# Designing a nanobody against a YdhG-like protein

The target is a bacterial YdhG-like domain-containing protein. The site is a helical surface together with the loop that ends the chain. All structures and binding outcomes here are computational estimates, and none has been measured.

Target sequence: MSAPVVPADVVLALSRHPARVRKQLLDIRLTIFATASATGGVGPLTETLKWGEPAYLTEKTRSGTTIRLGISKLAPDKAAVFFNCRTNLVENFRAHFADTFDFEGNRALIVPASMPLEETPLALCLRMALTYHRRDNG

Starting nanobody: EVQLVESGGGLVQPGGSLTLSCAASGFTSSIDFMAWYRQAPGKKRELVAGIDDGGKTYYMDSVKGRFTISRDNAKNSVYLQMNSLRAEDTAVYYCAALPIGYGSKSYWGQGTLVTVSS

This is the structural model for those sequences.
């Protein structure tokens, strides 16, 4: 399944980044939609802007927490994926995947520039965010 | 109750092999990621190998080609085949699990000691 056409406001938001980082962000966007499609109970994503950054929400199902795309000032040459800092997502990702990703505080996962996304556990991290509030327990 | 039970640790000579097993029970949802970590005395815990529910594997560089992780989803079990063991592999090995739907909470076993010594 392919991702929807990138909305004009998302195109504009991403156009402010250098081409290499913009390509990374678009590839992560594709991974977000692919992960949502492959994961039961997530449903359609709402794609919008929050604070000028692309944001992905599970508004219909409310299964997950918001994912945002951007860059960290600490690593502006690499794409960053932002998660709600009140969740334990980044804490757990750091505990498990610090050999693959860098992290900023309890809010950001920083994606390596030199590694294809499919060779990383990014899709697993996204699935955990997209199902964060799911209490099906079974 | 949630339990992770490791087994298979022991004393082995350099160049030898061991298989670690971890059985997970008490989970009410599927387990997205199972992994082995290790911790030597005075050192931080490090990821050795991981496997997701689709069978995709992850390895630290120093164990690639020597260690193989696998899982049996019917038994909620994960295995670590360790070959060509070196003294540097000596550590307590911990099983970990990340179940879907629990807000990414990690569960840890109590550990099994692997000693590689002449």
């Amino acid at each position: 399944m392919s991702a929807p056409v990138v909305p004009a406001d998302v195109v504009l938001a991403l156009s402010r980044h250098p081409a290499r980082v913009r390509k990374q962000l678009l590839d992560i966007r594709l991974t977000i939609f692919a992960t949502a499609s492959a994961t039961g109970g997530v449903g359609p994503l709402t794609e919008t802007l929050k604070w000028g950054e692309p944001a992905y929400l599970t508004e219909k199902t409310r299964s997950g927490t918001t994912i945002r795309l951007g860059i960290s000032k600490l690593a502006p040459d690499k794409a960053a994926v932002f998660f709600n800092c009140r969740t334990n997502l980044v804490e757990n990702f750091r505990a498990h995947f610090a050999d693959t990703f860098d992290f900023e505080g309890n809010r950001a996962l920083i994606v390596p520039a030199s590694m294809p996304l499919e060779e990383t556990p990014l899709a697993l991290c996204l699935r955990m965010a997209l199902t964060y509030h799911r209490r099906d327990n079974g | 109750e949630v339990q992770l039970v490791e087994s298979g640790g022991g004393l082995v000579q350099p160049g030898g092999s061991l298989t670690l097993s971890c059985a997970a029970s008490g989970f009410t949802s599927s387990i997205d990621f199972m992994a082995w970590y290790r911790q030597a005395p005075g050192k931080k815990r490090e990821l050795v190998a991981g496997i997701d529910d689709g069978g995709k594997t992850y390895y630290m560089d120093s164990v690639k080609g020597r260690f193989t992780i696998s899982r049996d989803n019917a038994k909620n079990s994960v295995y670590l085949q360790m070959n060509s063991l070196r003294a540097e592999d000596t550590a307590v090995y911990y099983c970990a699990a990340l179940p879907i739907g629990y807000g990414s909470k990690s569960y840890w076993g109590q550990g099994t000691l692997v000693t590689v010594s002449s």

Numbering runs sequentially along each chain, with no antibody scheme. Every mutation is in the nanobody, and each mutant is built from and compared with the current lead, initially the starting design.

## 1. F33N and I100P

What happens when F33 in CDR1, which rests on target F97 and L124, becomes asparagine, and I100 in CDR3, which meets target T131, becomes proline?

The mutant comes out behind in the prediction and cannot be placed reliably on the target. Lost hydrophobic contact or a constrained CDR3 backbone could be responsible.

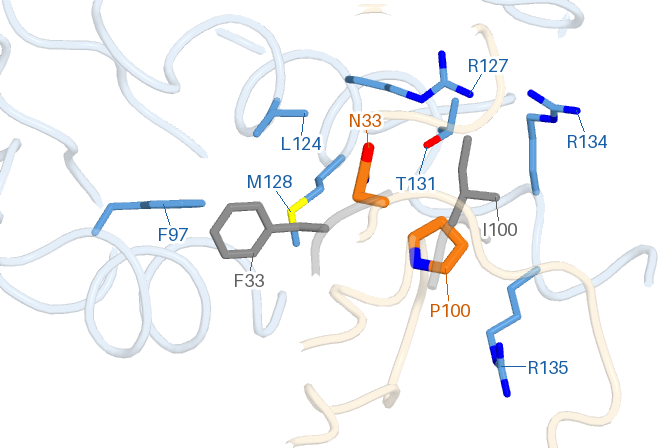
F33N and I100P, with old side chains in gray, new ones in orange and target residues, including F97, L124 and T131, in blue. In every panel, a dashed line is a polar contact in that particular model; some don't hold up in repeat predictions, and the text doesn't count them.

## 2. I100L

Does it matter if I100, lying against target T131, becomes leucine?

The prediction is essentially unchanged, and the current lead stays. Leucine also touches T131, suggesting that either branching pattern serves this contact.

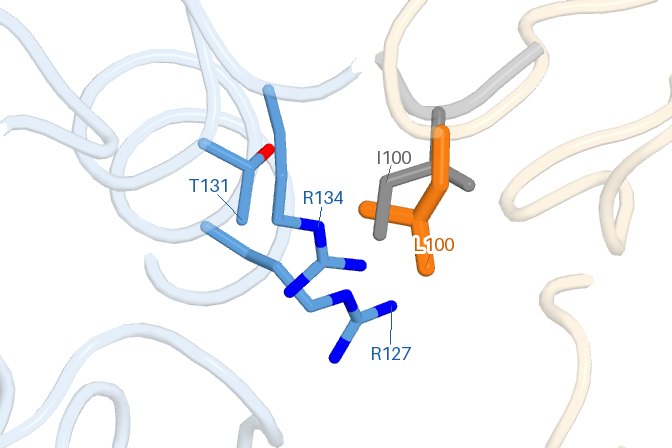
I100L beside target R127, T131 and R134.

## 3. F33I and S104W

What if isoleucine replaces F33 against target F97 and L124, while tryptophan replaces CDR3's S104, whose backbone hydrogen-bonds to target N92?

The pair is expected to hurt. No dependable arrangement of the complex emerges. Isoleucine may cover the hydrophobic patch poorly, or tryptophan may be too bulky.

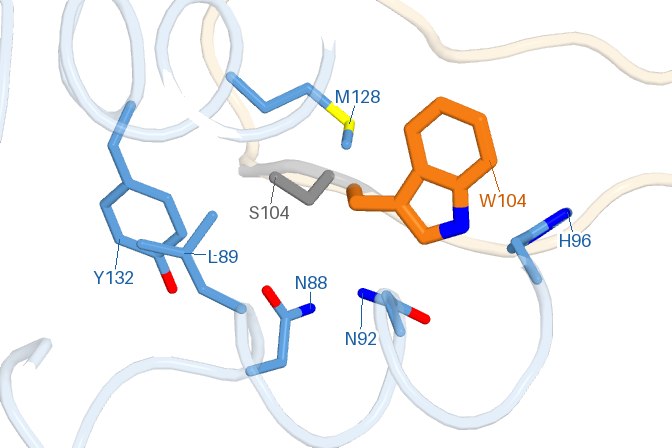
S104W with target residues including N88, N92 and M128.

## 4. Y102N

Y102 in CDR3 has no consistent contact with the target. How does asparagine fare there?

Y102N is predicted to stabilize the complex and joins the current lead. The backbone of N102 hydrogen-bonds to that of target R134, and neighboring G103 pairs likewise with target Y132. Nanobody I100 and Y58 gain contact with target R134 and T120, respectively, while nanobody T28 loses its hydrogen bond to target N137. Since the new bonds join backbones, the smaller side chain probably lets CDR3 settle alongside the target's terminal loop.

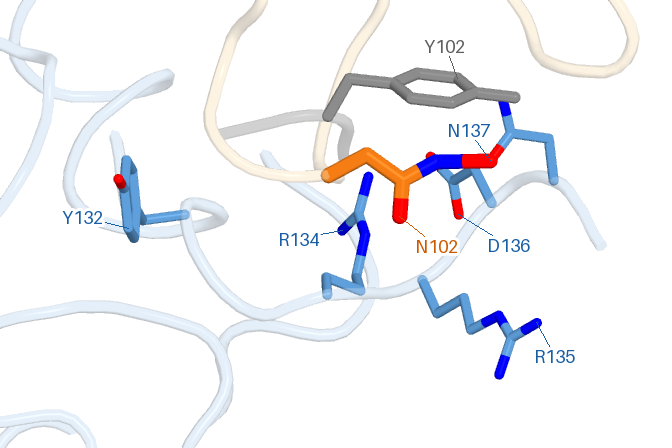
Y102N with target residues including Y132, R134 and D136.

## 5. D53N and K56N

In CDR2, D53 forms a salt bridge with target R127, and K56 hydrogen-bonds to the backbone of target E118. What follows when both become asparagine?

This mutant falls behind in the prediction, with its position on the target uncertain. Asparagine lacks aspartate's charge and lysine's reach, so either substitution could be the cause.

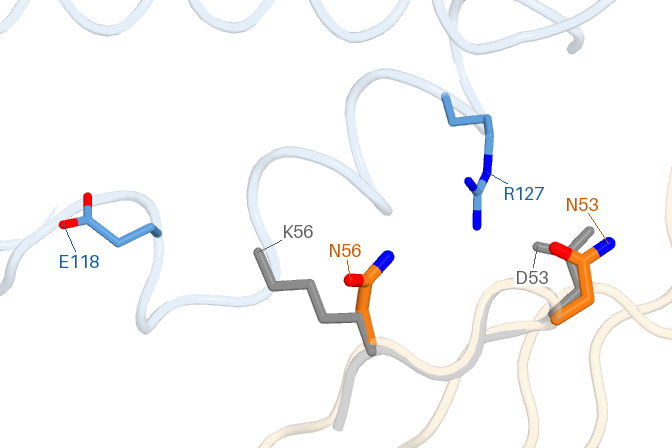
D53N and K56N laid onto the earlier design's pose, with target E118 and R127.

## 6. S104N

How does asparagine compare with S104, which bonds through its backbone to target N92?

The two come out about level, so serine stays. N104 keeps that bond, touches target M128 and hydrogen-bonds to its backbone. Meanwhile, nanobody I100 loses contact with target R134, which may offset the gain.

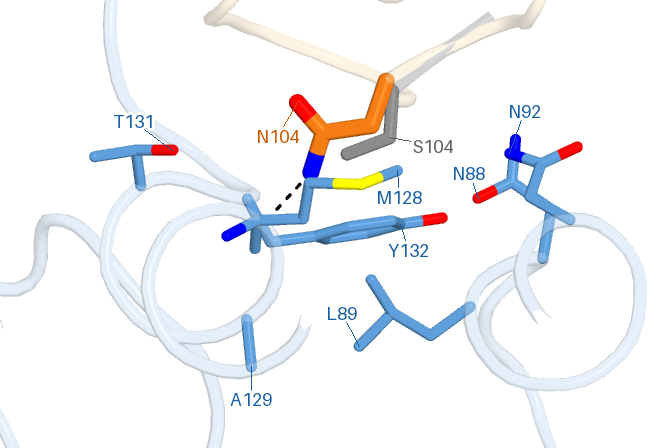
S104N with target residues including N92 and M128.

## 7. F33K

What does lysine do in place of F33, the ring against target F97 and L124?

It is predicted to destabilize the complex greatly, and no trustworthy binding geometry results. A charge is costly to bury against nonpolar groups. Together with the earlier double mutants, this suggests that the patch favors a nonpolar ring.

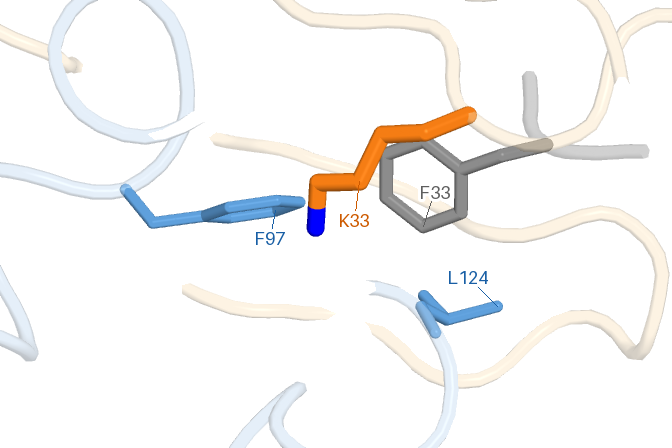
F33K beside target F97 and L124.

## 8. D52Y

D52 in CDR2 only grazes target R127. What comes of making it tyrosine?

The mutant comes out far ahead in the prediction and becomes the current lead. Y52 lies against target L124. On the nanobody, the L47 backbone gains a hydrogen bond to target D99, L98 reaches target F97, and I100 reaches target M128. Nanobody D53 gives up its salt bridge, and Y58 leaves target T120 and P121. Replacing a charge beside L124 with a neutral side chain plausibly seats the nanobody better on the hydrophobic patch.

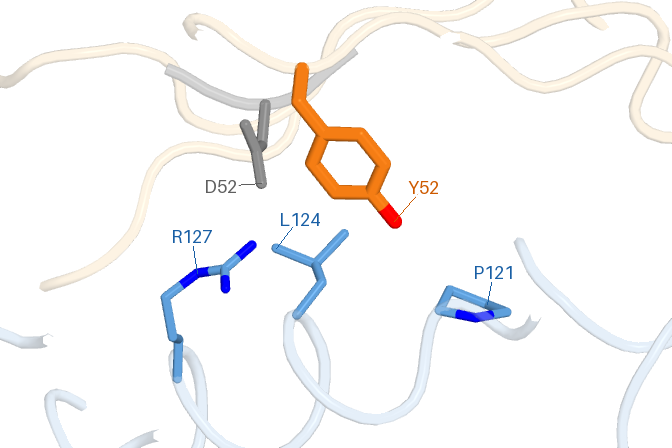
D52Y beside target P121, L124 and R127.

## 9. Y52V and P99L

What if Y52, on target L124, becomes valine, while CDR3's P99, at the edge of target M128, becomes leucine?

Predicted binding hardly changes, and the current lead is kept. V52 just brushes target R127, and L99 stays marginal to M128. Nanobody Y58 regains target T120 and P121, and the S104 backbone bonds to target N88, though nanobody S29 loses target D136. The gains may compensate for the missing ring, or shedding aspartate may have been much of tyrosine's benefit. P99L clouds either reading.

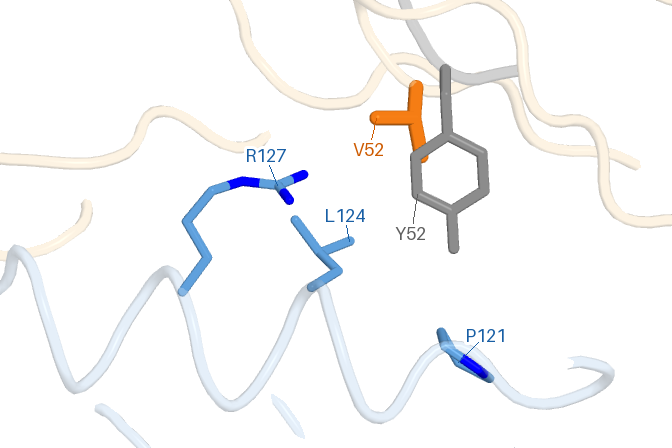
Y52V beside target P121, L124 and R127.

## 10. L98R

L98 in CDR3 sits among target H96, F97 and M128. How does arginine do there?

L98R is expected to hurt badly, leaving the nanobody without a reliable placement. A long, charged side chain probably cannot be accommodated in this largely nonpolar space.

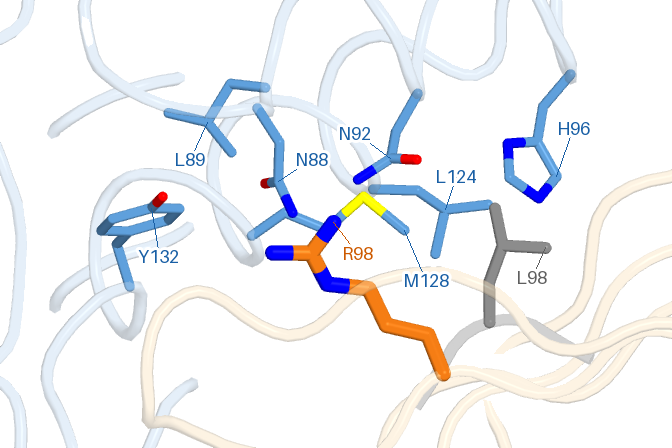
L98R with target residues including H96, L124 and M128.

## 11. T28H and I100L

T28 in CDR1 now skims target N137 and G138, while I100 contacts target R127, M128 and T131. What do histidine at 28 and leucine at 100 bring?

Together they are expected to help, and both enter the current lead. H28 rests on G138, while L100 keeps R127 and M128 but leaves T131. Nanobody S29 loses contact with target D136. The earlier neutral result for I100L hints that histidine contributes, but that was in a different background, so neither mutation can take sole credit.

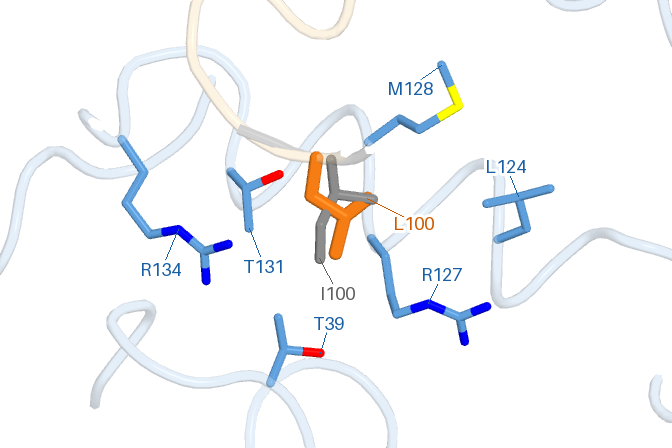
I100L with target residues including R127, M128 and T131.

## 12. F33Y and Y52F

F33 touches target F97 and L124, and Y52 also meets L124. What happens when the first gains a hydroxyl and the second loses one?

The mutant lands far behind in the prediction. Both rings keep their partners. Nanobody D32 loses its packing against target R127, while S104 gains contacts with target N92 and Y132. These shifts do not explain so large a drop. Burying a hydroxyl at 33 or removing one at 52 might be costly.

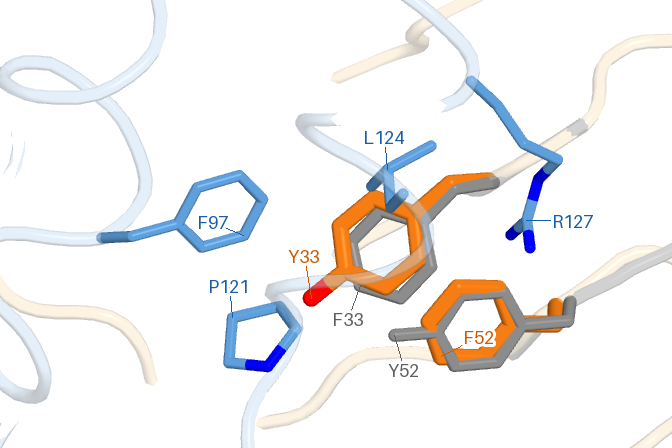
F33Y and Y52F with target F97, P121, L124 and R127.

## 13. K56R

What is the effect of arginine in place of K56, which hydrogen-bonds to the backbone of target E118?

The prediction is about even, and lysine is retained. R56 makes only glancing contact with E118, and nanobody D32 packs less closely against target R127. The lysine's hydrogen bond therefore seems dispensable, at least while the charge remains.

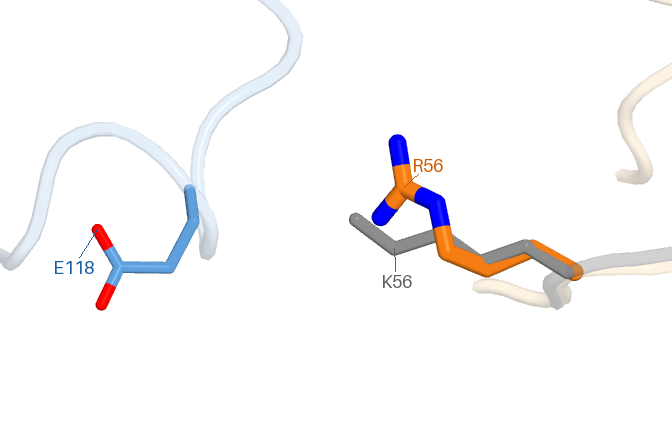
K56R beside target E118.

## 14. G103A

G103 in CDR3 hydrogen-bonds through its backbone to target N88 and Y132. What does adding a methyl group do?

It is predicted to destabilize the complex severely. Yet A103 keeps those bonds and adds packing against Y132. Nanobody S104 gains target N92 and Y132, D32 loses packing with target R127, and framework E46 approaches the like-charged target D99. The contacts give no clear explanation, though the loop may need a backbone shape that only glycine adopts easily.

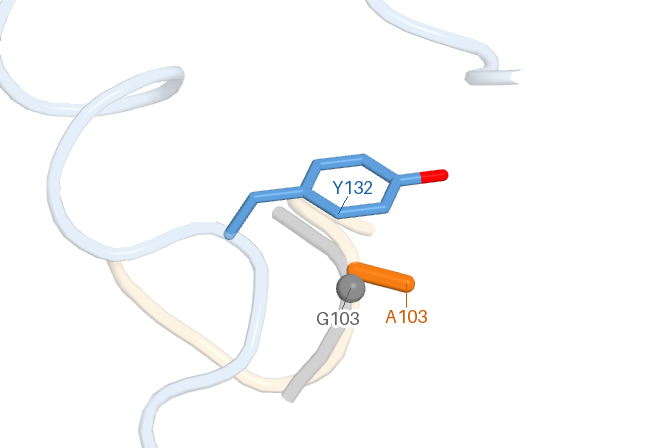
G103A beside target Y132.

## 15. Y52W

How does tryptophan compare with Y52, which leans on target L124?

Y52W comes out far behind in the prediction. Tryptophan touches target P121 as well as L124, and nanobody S104 gains target N92 and Y132, so lost contact is not the explanation. The larger ring may instead disturb how the nanobody sits.

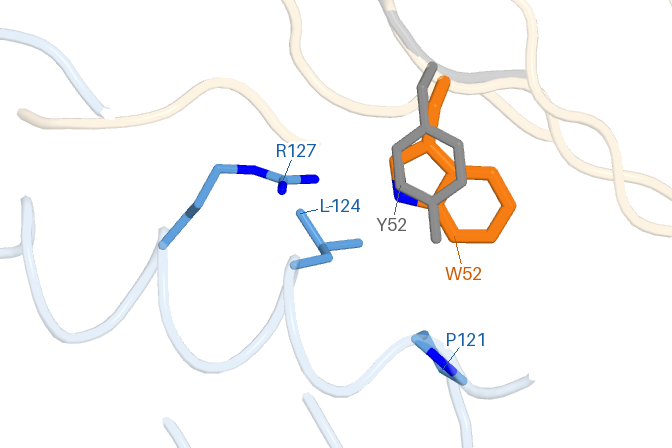
Y52W beside target P121, L124 and R127.

## Which design leads overall?

Mutant 11 does, carrying T28H, D52Y, I100L and Y102N. It comes out far ahead of the start in the prediction, with a confidently modelled interface.

Final nanobody: EVQLVESGGGLVQPGGSLTLSCAASGFHSSIDFMAWYRQAPGKKRELVAGIYDGGKTYYMDSVKGRFTISRDNAKNSVYLQMNSLRAEDTAVYYCAALPLGNGSKSYWGQGTLVTVSS

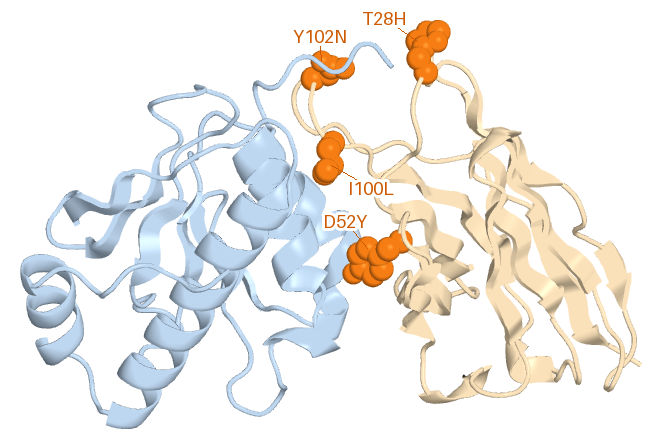
The final complex, with the target in pale blue, the nanobody in pale orange and side chains that differ from the start as orange spheres.

## What does this target want from a binder?

The predictions favor uncharged, largely hydrophobic cover for target F97, L124 and M128: phenylalanine at nanobody position 33, leucine at 98, leucine or isoleucine at 100, and tyrosine at 52, where valine is comparable alongside P99L. They also favor backbone pairing between CDR3 and the target's terminal loop, with asparagine at 102 and glycine at 103.

Around this core, nanobody Y37, S106 and W108 surround target H96, and nanobody D32 forms a salt bridge with target R127, although no mutant tests these positions. Histidine at 28 is favored together with L100, and there is room for arginine at 56 or asparagine at 104.

The predictions disfavor positive charge at 33 or 98, aspartate or tryptophan at 52, alanine at 103, F33Y combined with Y52F, and neutralizing 53 and 56 together. Added contacts alone do not ensure better predicted binding.